Designing an antibody Fv against a phosphocarrier protein

How can an antibody grip a surface that mixes carboxylates, amides and an arginine with nonpolar side chains? Burying a polar group costs it its water, so the binder must offer replacement partners while also fitting the nonpolar patches. Here that surface belongs to a phosphocarrier protein from Gammaproteobacteria.

Target: MNRHSCTLLISNKRGLHARASASLASLAACFPCDIGLGPSPEQLCNAKNILEVMMLAASPGTELHLCAEGEQAAEAVSALQQLVNDRFNEDQDSPTKP

Starting design: VH: QVQLQESGPGLVAPSQSLSITCTVSGFFLNSSRMNWVRQPPGKGLEWLGMISYDGGTTYNSALKSRLSISKDNSKSQVFLKMNSLHTDDTARYYCARRVLVSRLYWGQGTTVTVSS VL: DIVLTQSPASLSASVGETVTITCRASGNIGDKLAWYQQKQGKSPQLLVYYADELMDGVPSRFSGSGSGTQYSLKINSLQPDDFGSYYCQHFSTDVLTFGGGTKLEIK

A model of the two together, with the target as the first chain:
């Protein structure tokens, strides 16, 4: 239970640009576990560091490995997966809420 | 693009001090845990110590009195100093990044020979 | 510091054989054990973490097992590329120690 991973598909139009990277890193920082993100398990950055996330330079269509180890690893993976699946709330075709 | 490159003196006399620099790129030391490991010729790996995100250090208890690890975040450099060298300190010295709890990623290492 | 006792120190085997390397910890480290492979002249490469989880790209003929204080690395159907040195390493504390190593040589 103290380790979880998934594959993320970057699908927002601008990819991991500054705002998206900041959102990802800020959310990751809410969790006590170690969180790594990268193009392969051998090339993980610290997902809590905005600049390291930006340096991945992930464009739309890029698949990244997300790995979390420690307390709340499952929650961290789930939350980050949701953020990416929601396209960082950037590609709004209907931002007016119900 | 993550790189770790060790640079050391090559040859050092006994009783002198060893200084090795690990220069890193592709990541930031203020968010990384860095480790030093050595390997004498034909022998196994020996963990020497680590420096954490905030500069806190932990050392191999058998070597602690002779070791000092420090870093300069702005220069992307981690430093290993070892005092009072013996010939059995001859080894290949590696710096390694600890990614997640479970993983070390290694530089190429640099060979140091301690000899008169 | 936790001491890892690795055996055997060296092992000769032929291509196609199955070998097992063991690692014993001086205290309980749970599943917090890794296995590294080091080929001559190269840096160590992570094979197994959390005792039994293979890194991506590691052939399935490698398997790790164990918990607590006893661990094994098994290599089925040895290939020429598998010869080299193997090290266990624990990560249960901030003091990371390695086993003494096992040199796996072609018979």
């Amino acid at each position: 239970m103290n380790r979880h991973s998934c594959t993320l598909l970057i699908s927002n139009k601008r990819g991991l640009h500054a705002r998206a990277s900041a959102s990802l890193a800020s959310l990751a920082a809410c969790f006590p576990c170690d969180i790594g993100l990268g193009p392969s398990p051998e090339q993980l950055c610290n997902a809590k560091n905005i600049l390291e996330v930006m340096m991945l330079a992930a464009s739309p269509g890029t698949e990244l490995h997300l790995c979390a180890e420690g307390e709340q690893a499952a929650e961290a993976v789930s939350a980050l997966q949701q953020l990416v699946n929601d396209r960082f709330n950037e590609d709004q075709d209907s931002p007016t809420k119900p | 693009q993550v790189q770790l490159q060790e640079s050391g003196p090559g040859l050092v006399a006994p009783s002198q001090s060893l200084s090795i620099t690990c220069t890193v790129s592709g990541f930031f030391l203020n968010s990384s845990r860095m480790n030093w490991v050595r390997q004498p010729p034909g022998k196994g790996l020996e963990w020497l110590g680590m420096i954490s995100y905030d500069g806190g250090t932990t050392y191999n208890s058998a070597l602690k009195s002779r070791l000092s690890i420090s870093k300069d975040n702005s220069k992307s450099q981690v430093f290993l100093k070892m005092n009072s060298l013996h010939t059995d300190d001859t080894a290949r010295y590696y710096c390694a990044r600890r990614v997640l709890v479970s993983r070390l990623y290694w530089g190429q290492g640099t060979t140091v020979t301690v000899s008169s | 510091d936790i001491v890892l006792t690795q055996s055997p120190a060296s092992l000769s085997a032929s291509v196609g054989e199955t070998v097992t390397i063991t690692c014993r910890a001086s205290g309980n480290i749970g599943d917090k054990l890794a296995w590294y492979q080091q080929k001559q002249g190269k840096s160590p490469q992570l094979l197994v973490y959390y005792a039994d989880e293979l890194m991506d790209g590691v052939p399935s003929r490698f398997s790790g097992s164990g918990s607590g204080t006893q661990y094994s690395l098994k290599i089925n159907s040895l290939q020429p590329d598998d010869f080299g040195s193997y090290y266990c390493q624990h990560f249960s504390t901030d003091v990371l120690t390695f086993g003494g190593g096992t040199k796996l040589e072609i018979k």

All structures and binding outcomes here come from modeling, not measurement. Numbering is sequential along each chain. Heavy and light residues belong to the antibody, and each mutant is compared with the parent sequence, the best design so far.

1. What happens when heavy Gly56, in CDR-H2, changes to Ser? Prediction: binding is improved, and this mutant becomes the parent sequence. Neither residue keeps a steady contact with the target, so contacts do not explain the gain. Serine may restrain the loop more than flexible glycine does.

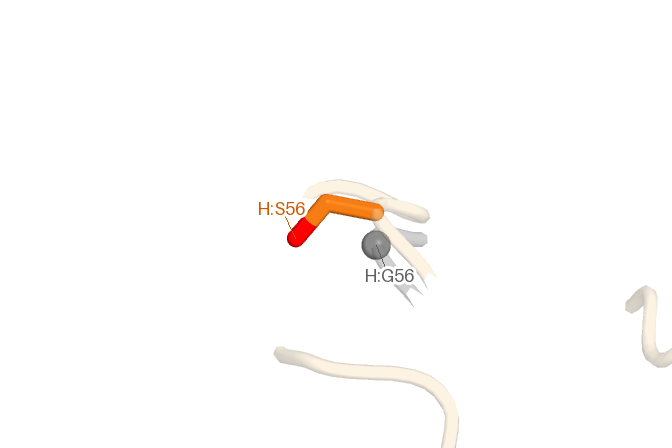
Heavy Gly56 to Ser, with no target residue near enough to draw; close-ups show old side chains in gray, new ones in orange and target residues in blue. Here and below, any dashes link polar atoms that lie close in one sampled model; the text goes by what most predictions agree on, which may be fewer bonds.

2. How does CDR-H3 respond to changing heavy Val101 to Gln and heavy Tyr105 to Phe? Prediction: the mutant is expected to be a stronger binder, and both changes carry forward. Valine lies against target Asp34 and Glu69, hydrogen-bonding to both through its backbone. Glutamine concentrates on Glu69, adding a bond to that residue's backbone, and its amide plausibly suits these polar surroundings. Phe105 gives up tyrosine's hydrogen bond to the target Pro41 backbone and only grazes target Glu42. Neither change can be credited alone.

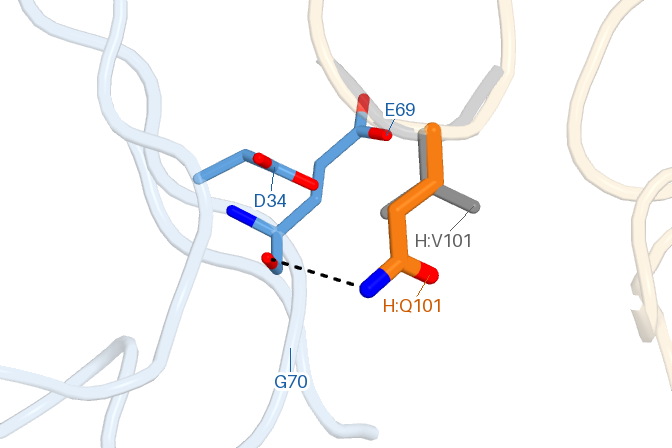
Heavy Val101 to Gln, with target Asp34, Glu69 and Gly70.

3. What follows from changing heavy Phe28 to Leu in CDR-H1 and heavy Ser52 to Asn in CDR-H2? Prediction: binding is reduced, so the parent sequence stays. Phenylalanine covers Leu51, Glu52 and Met55 on a target helix. Leucine keeps the backbone hydrogen bond to Glu52 but no longer reaches Met55, and heavy Leu100 also loses touch with target Cys67. Heavy position 52 makes no lasting contact either way, so poorer nonpolar coverage is the likelier cause.

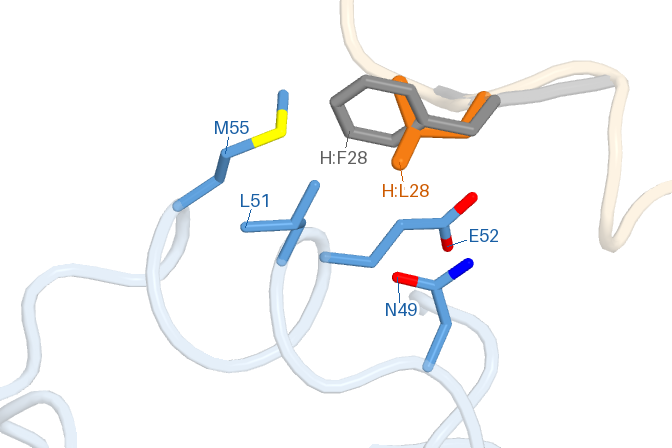
Heavy Phe28 to Leu, with target Asn49, Leu51, Glu52 and Met55.

4. What if heavy Gln101 changes to Lys and light Asp31, in CDR-L1, to Tyr? Prediction: the pair is strongly disfavored by the calculation and is dropped. Lysine forms a salt bridge with target Asp34 but abandons glutamine's contacts with target Glu69, which also loses its hydrogen bond to light Tyr50. Tyr31 offers nothing in place of aspartate's salt bridge to target Arg3. The new ion pair apparently cannot repay these losses.

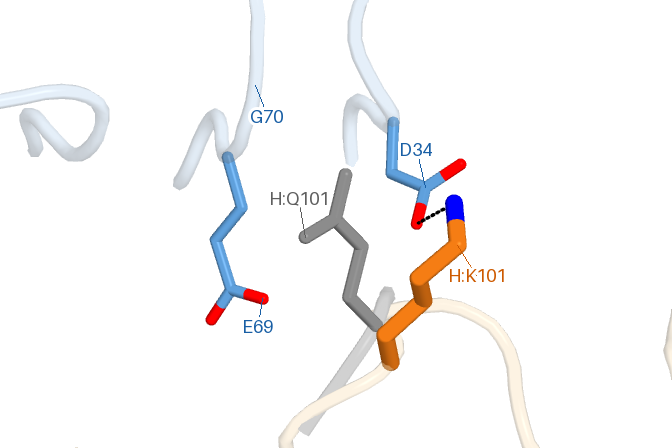
Heavy Gln101 to Lys, with target Asp34, Glu69 and Gly70.

5. How does CDR-H1 fare with heavy Phe28 to Tyr and heavy Ser31 to Asn? Prediction: this is expected to be a much weaker binder, and it is set aside. Tyrosine retains target Met55 but loses Leu51 and the backbone bond to Glu52, perhaps because accommodating its hydroxyl shifts the ring. Asparagine still hydrogen-bonds to target Asn49 and Glu52, but lacks serine's packing and backbone bond at target Asn46. Either change could be responsible.

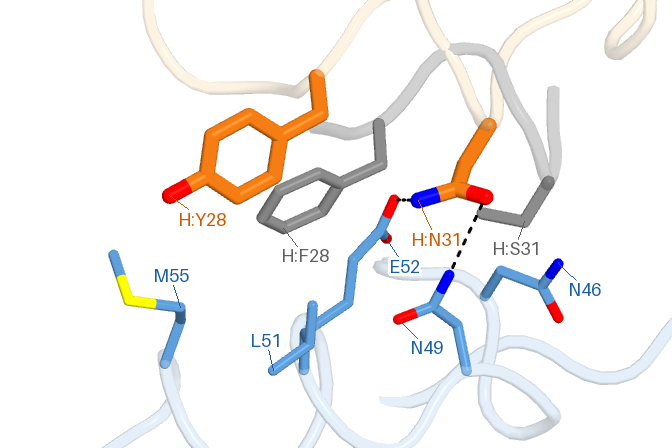
Heavy Ser31 to Asn and Phe28 to Tyr, with target Asn46, Asn49, Leu51, Glu52 and Met55.

6. What does changing light Lys32 to Arg do in CDR-L1? Prediction: binding is essentially unchanged, and lysine stays. Lysine has no stable target partner, while arginine keeps the same charge and merely brushes target Asn2.

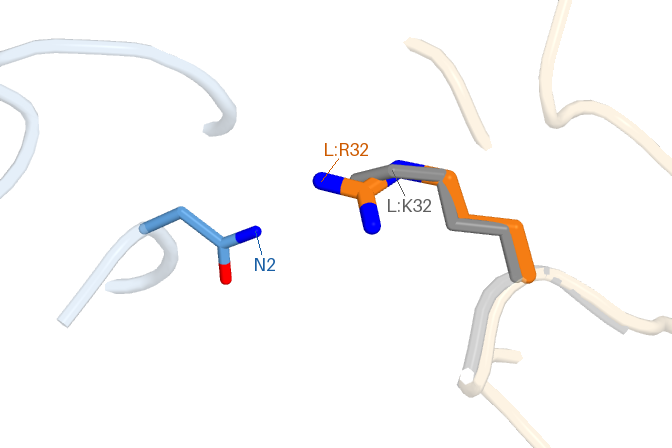
Light Lys32 to Arg, with target Asn2.

7. What results from heavy Gly26 to Trp in CDR-H1, together with heavy Arg97 to Ser in CDR-H3? Prediction: the predicted effect is negative, and neither change is kept. Glycine skims target Met55, and tryptophan, for all its bulk, only skims Cys45, Glu52 and Met55. Serine loses arginine's salt bridge to target Glu52 and hydrogen bond to the target Leu44 backbone, probably because it is too short. Heavy Val99 also leaves Leu44, and the heavy Gln101 backbone switches from target Glu69 to Asp34.

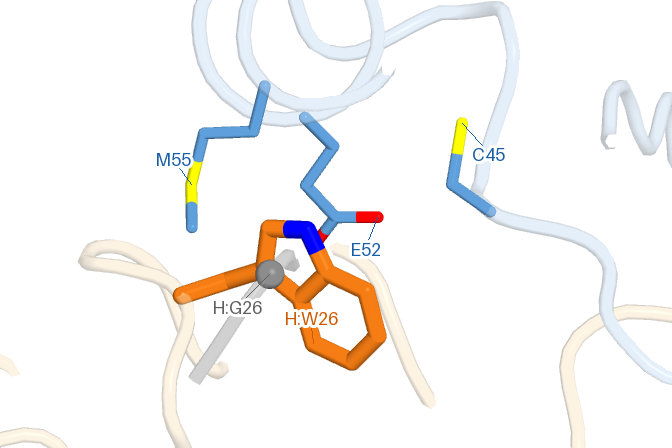
Heavy Gly26 to Trp, with target Cys45, Glu52 and Met55 and the old binder superimposed on the new pose.

8. What is the effect of light Ser92 to Tyr in CDR-L3? Prediction: the calculation has no clear preference, so serine remains. Neither side chain settles against the target, and an aromatic ring presumably adds little without a surface to cover.

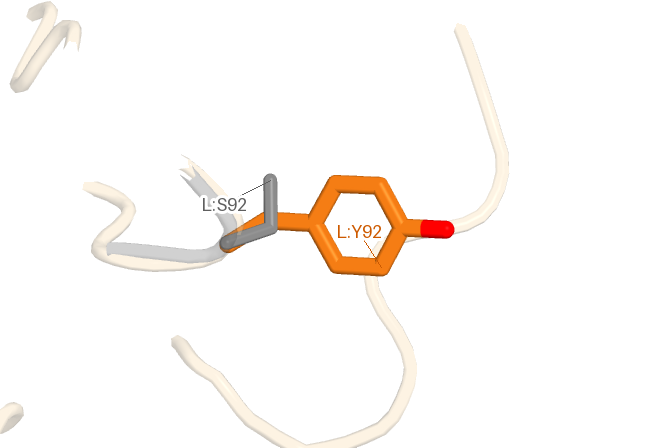
Light Ser92 to Tyr, with no target residue within drawing distance.

9. What happens with heavy Arg33 to Gln in CDR-H1 and heavy Gln101 to Arg? Prediction: the combination is predicted to diminish binding and is discarded. Neutral Gln33 loses the salt bridge to target Asp34, and Arg101 forms one instead. Arg101 still bonds to the target Glu69 backbone, but gives up glutamine's packing there and the bond from its own backbone. Heavy Val99 also slips off target Leu44. As with lysine, a positive charge at 101 seems to draw the loop toward Asp34 at Glu69's expense, though neither is tested alone.

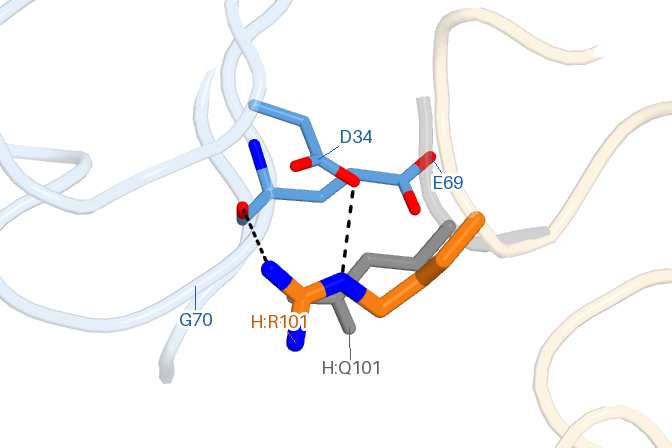
Heavy Gln101 to Arg, with target Asp34, Glu69 and Gly70.

10. What comes of changing heavy Ser32 to His in CDR-H1 and heavy Phe105 to Leu? Prediction: the mutant is favored by the calculation and becomes the parent sequence. Serine hardly reaches target Glu52, whereas histidine hydrogen-bonds to it and rests against both it and target Asn46. Meanwhile, Glu52 loses its hydrogen bond to heavy Ser31 and its salt bridge to heavy Arg97. Leu105 drops phenylalanine's faint contact with target Glu42. A ring that both fills space and donates a hydrogen bond could explain the gain, but its contribution is not isolated.

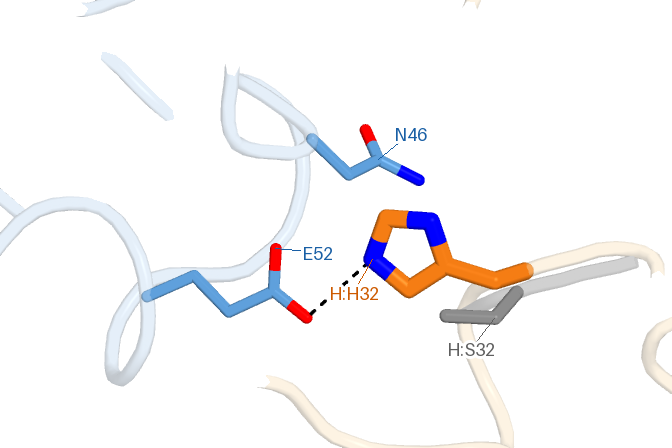
Heavy Ser32 to His, with target Asn46 and Glu52.

11. What if light Glu53, in CDR-L2, changes to Gly? Prediction: binding is about the same, and glutamate is retained. Its packing and salt bridge with target Arg3 disappear, as do the light Asp31 bridge to Arg3 and the light Tyr50 bond to target Glu69. However, light Asp52 now pairs with Arg3 and the Tyr50 backbone bonds to it, which may compensate.

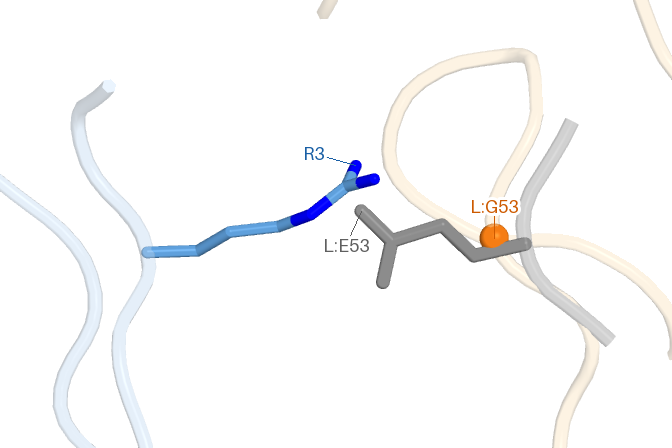
Light Glu53 to Gly, with target Arg3.

12. How do heavy Arg103 to Tyr in CDR-H3 and light Tyr49 to Phe in the framework work out together? Prediction: a weaker binder is expected, so the parent sequence stands. Tyr103 preserves the hydrogen bond to the target Pro41 backbone but cannot replace arginine's salt bridge to target Glu69. Phe49 trades a glancing contact with Glu69 for packing on Pro41. Heavy Ser102 also loses its bonds to Glu69, and light Asp31 its bridge to target Arg3. Although heavy Gln101 gains contacts, the Glu69 carboxylate appears less well supported.

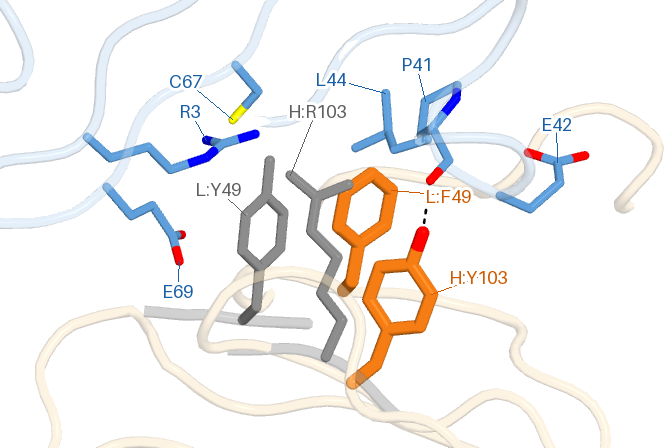
Heavy Arg103 to Tyr and light Tyr49 to Phe, with target Arg3, Pro41, Glu42, Leu44, Cys67 and Glu69.

13. What does heavy Leu100 to Gly do in CDR-H3? Prediction: binding is sharply reduced, and leucine stays. Leucine nestles among target Asp34, Ile35, Leu44, Cys67 and Glu69, while the glycine mutant yields no reliable modeled complex. This lone change suggests that leucine is a hydrophobic anchor, although glycine may also loosen the loop.

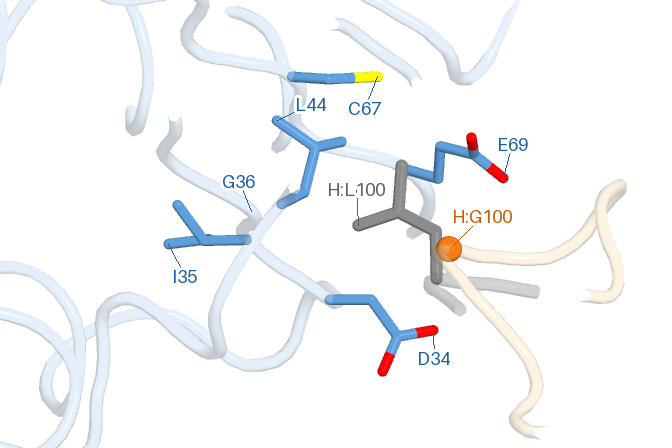
Heavy Leu100 to Gly, with target Asp34, Ile35, Gly36, Leu44, Cys67 and Glu69.

14. What happens when heavy Phe28 to Leu is paired with heavy Gln101 to Ile? Prediction: the predicted effect is strongly negative, and both changes are rejected. Leu28 again misses target Met55. Isoleucine keeps the packing and backbone bond at target Glu69 and adds a backbone bond to target Asp34, much like the original valine. A nonpolar side chain may sit poorly between these carboxylates, but the contacts do not explain so large a drop.

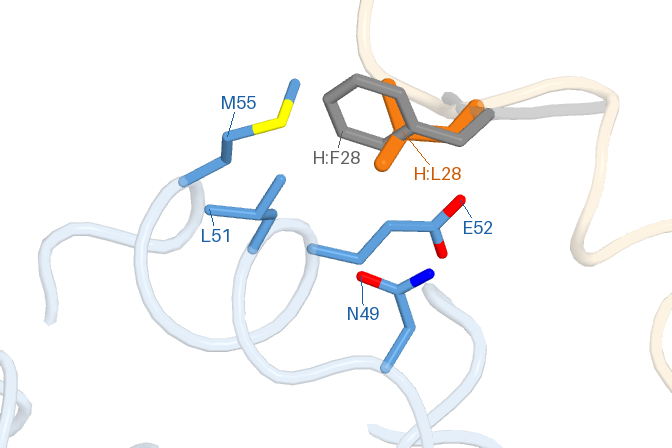
Heavy Phe28 to Leu, with target Asn49, Leu51, Glu52 and Met55.

15. What is the outcome of light Glu53 to Ala? Prediction: binding is effectively unchanged, and the parent sequence remains. Alanine loses the salt bridge and makes only marginal contact with target Arg3. Together with the glycine mutant, this suggests the ion pair is worth little, perhaps because water competes for both charges.

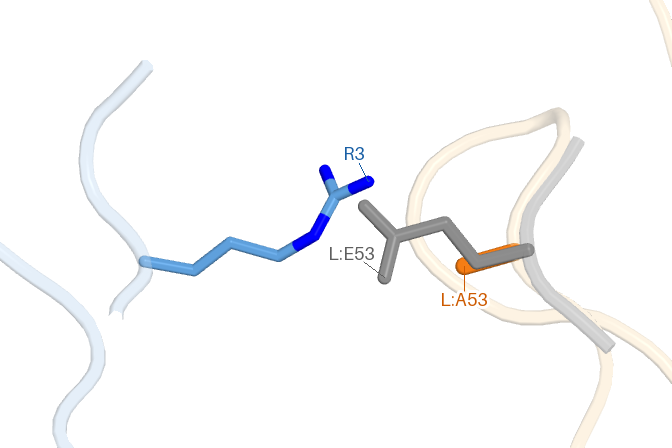
Light Glu53 to Ala, with target Arg3.

The best design is mutant 10, which carries heavy Ser32 to His, Gly56 to Ser, Val101 to Gln and Tyr105 to Leu. It is expected to be a much stronger binder than the starting design, and its interface is modeled with confidence.

Final design: VH: QVQLQESGPGLVAPSQSLSITCTVSGFFLNSHRMNWVRQPPGKGLEWLGMISYDGSTTYNSALKSRLSISKDNSKSQVFLKMNSLHTDDTARYYCARRVLQSRLLWGQGTTVTVSS VL: DIVLTQSPASLSASVGETVTITCRASGNIGDKLAWYQQKQGKSPQLLVYYADELMDGVPSRFSGSGSGTQYSLKINSLQPDDFGSYYCQHFSTDVLTFGGGTKLEIK

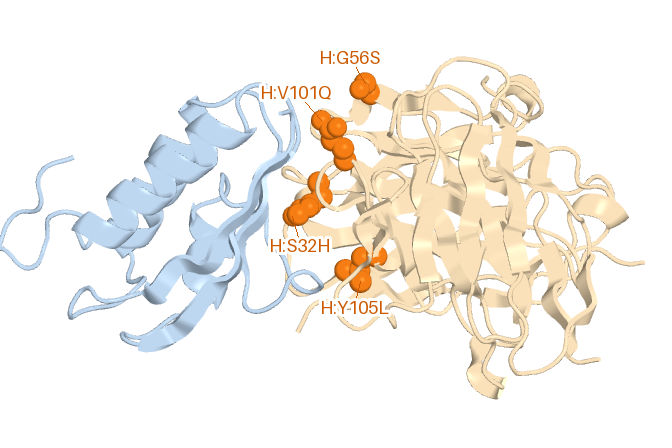
The whole final complex, with the target pale blue, the binder pale orange and side chains that differ from the start as orange spheres.

The predictions favor a binder whose heavy chain combines nonpolar anchors with polar partners for the target's carboxylates. The clearest need is a hydrophobic side chain like Leu100 against target Ile35, Leu44 and Cys67. Paired changes also support heavy Phe28 spanning target Leu51 and Met55, with small Ser31 and hydrogen-bonding His32 beside target Asn46, Asn49 and Glu52. Target Glu69 appears best served by neutral, polar heavy Gln101 and Ser102, positive heavy Arg103 and light Tyr50. Heavy Arg33 supplies a countercharge for target Asp34, and heavy Arg97 reaches the target Leu44 backbone. Heavy Ser56 is favored without any steady contact.

The calculations argue against glycine at heavy 100 and, less directly, against Leu or Tyr at heavy 28, Lys, Arg or Ile at heavy 101, and removing the arginines at heavy 33, 97 and 103. Light positions 32, 53 and 92 tolerate the changes tried but show no predicted gain from them.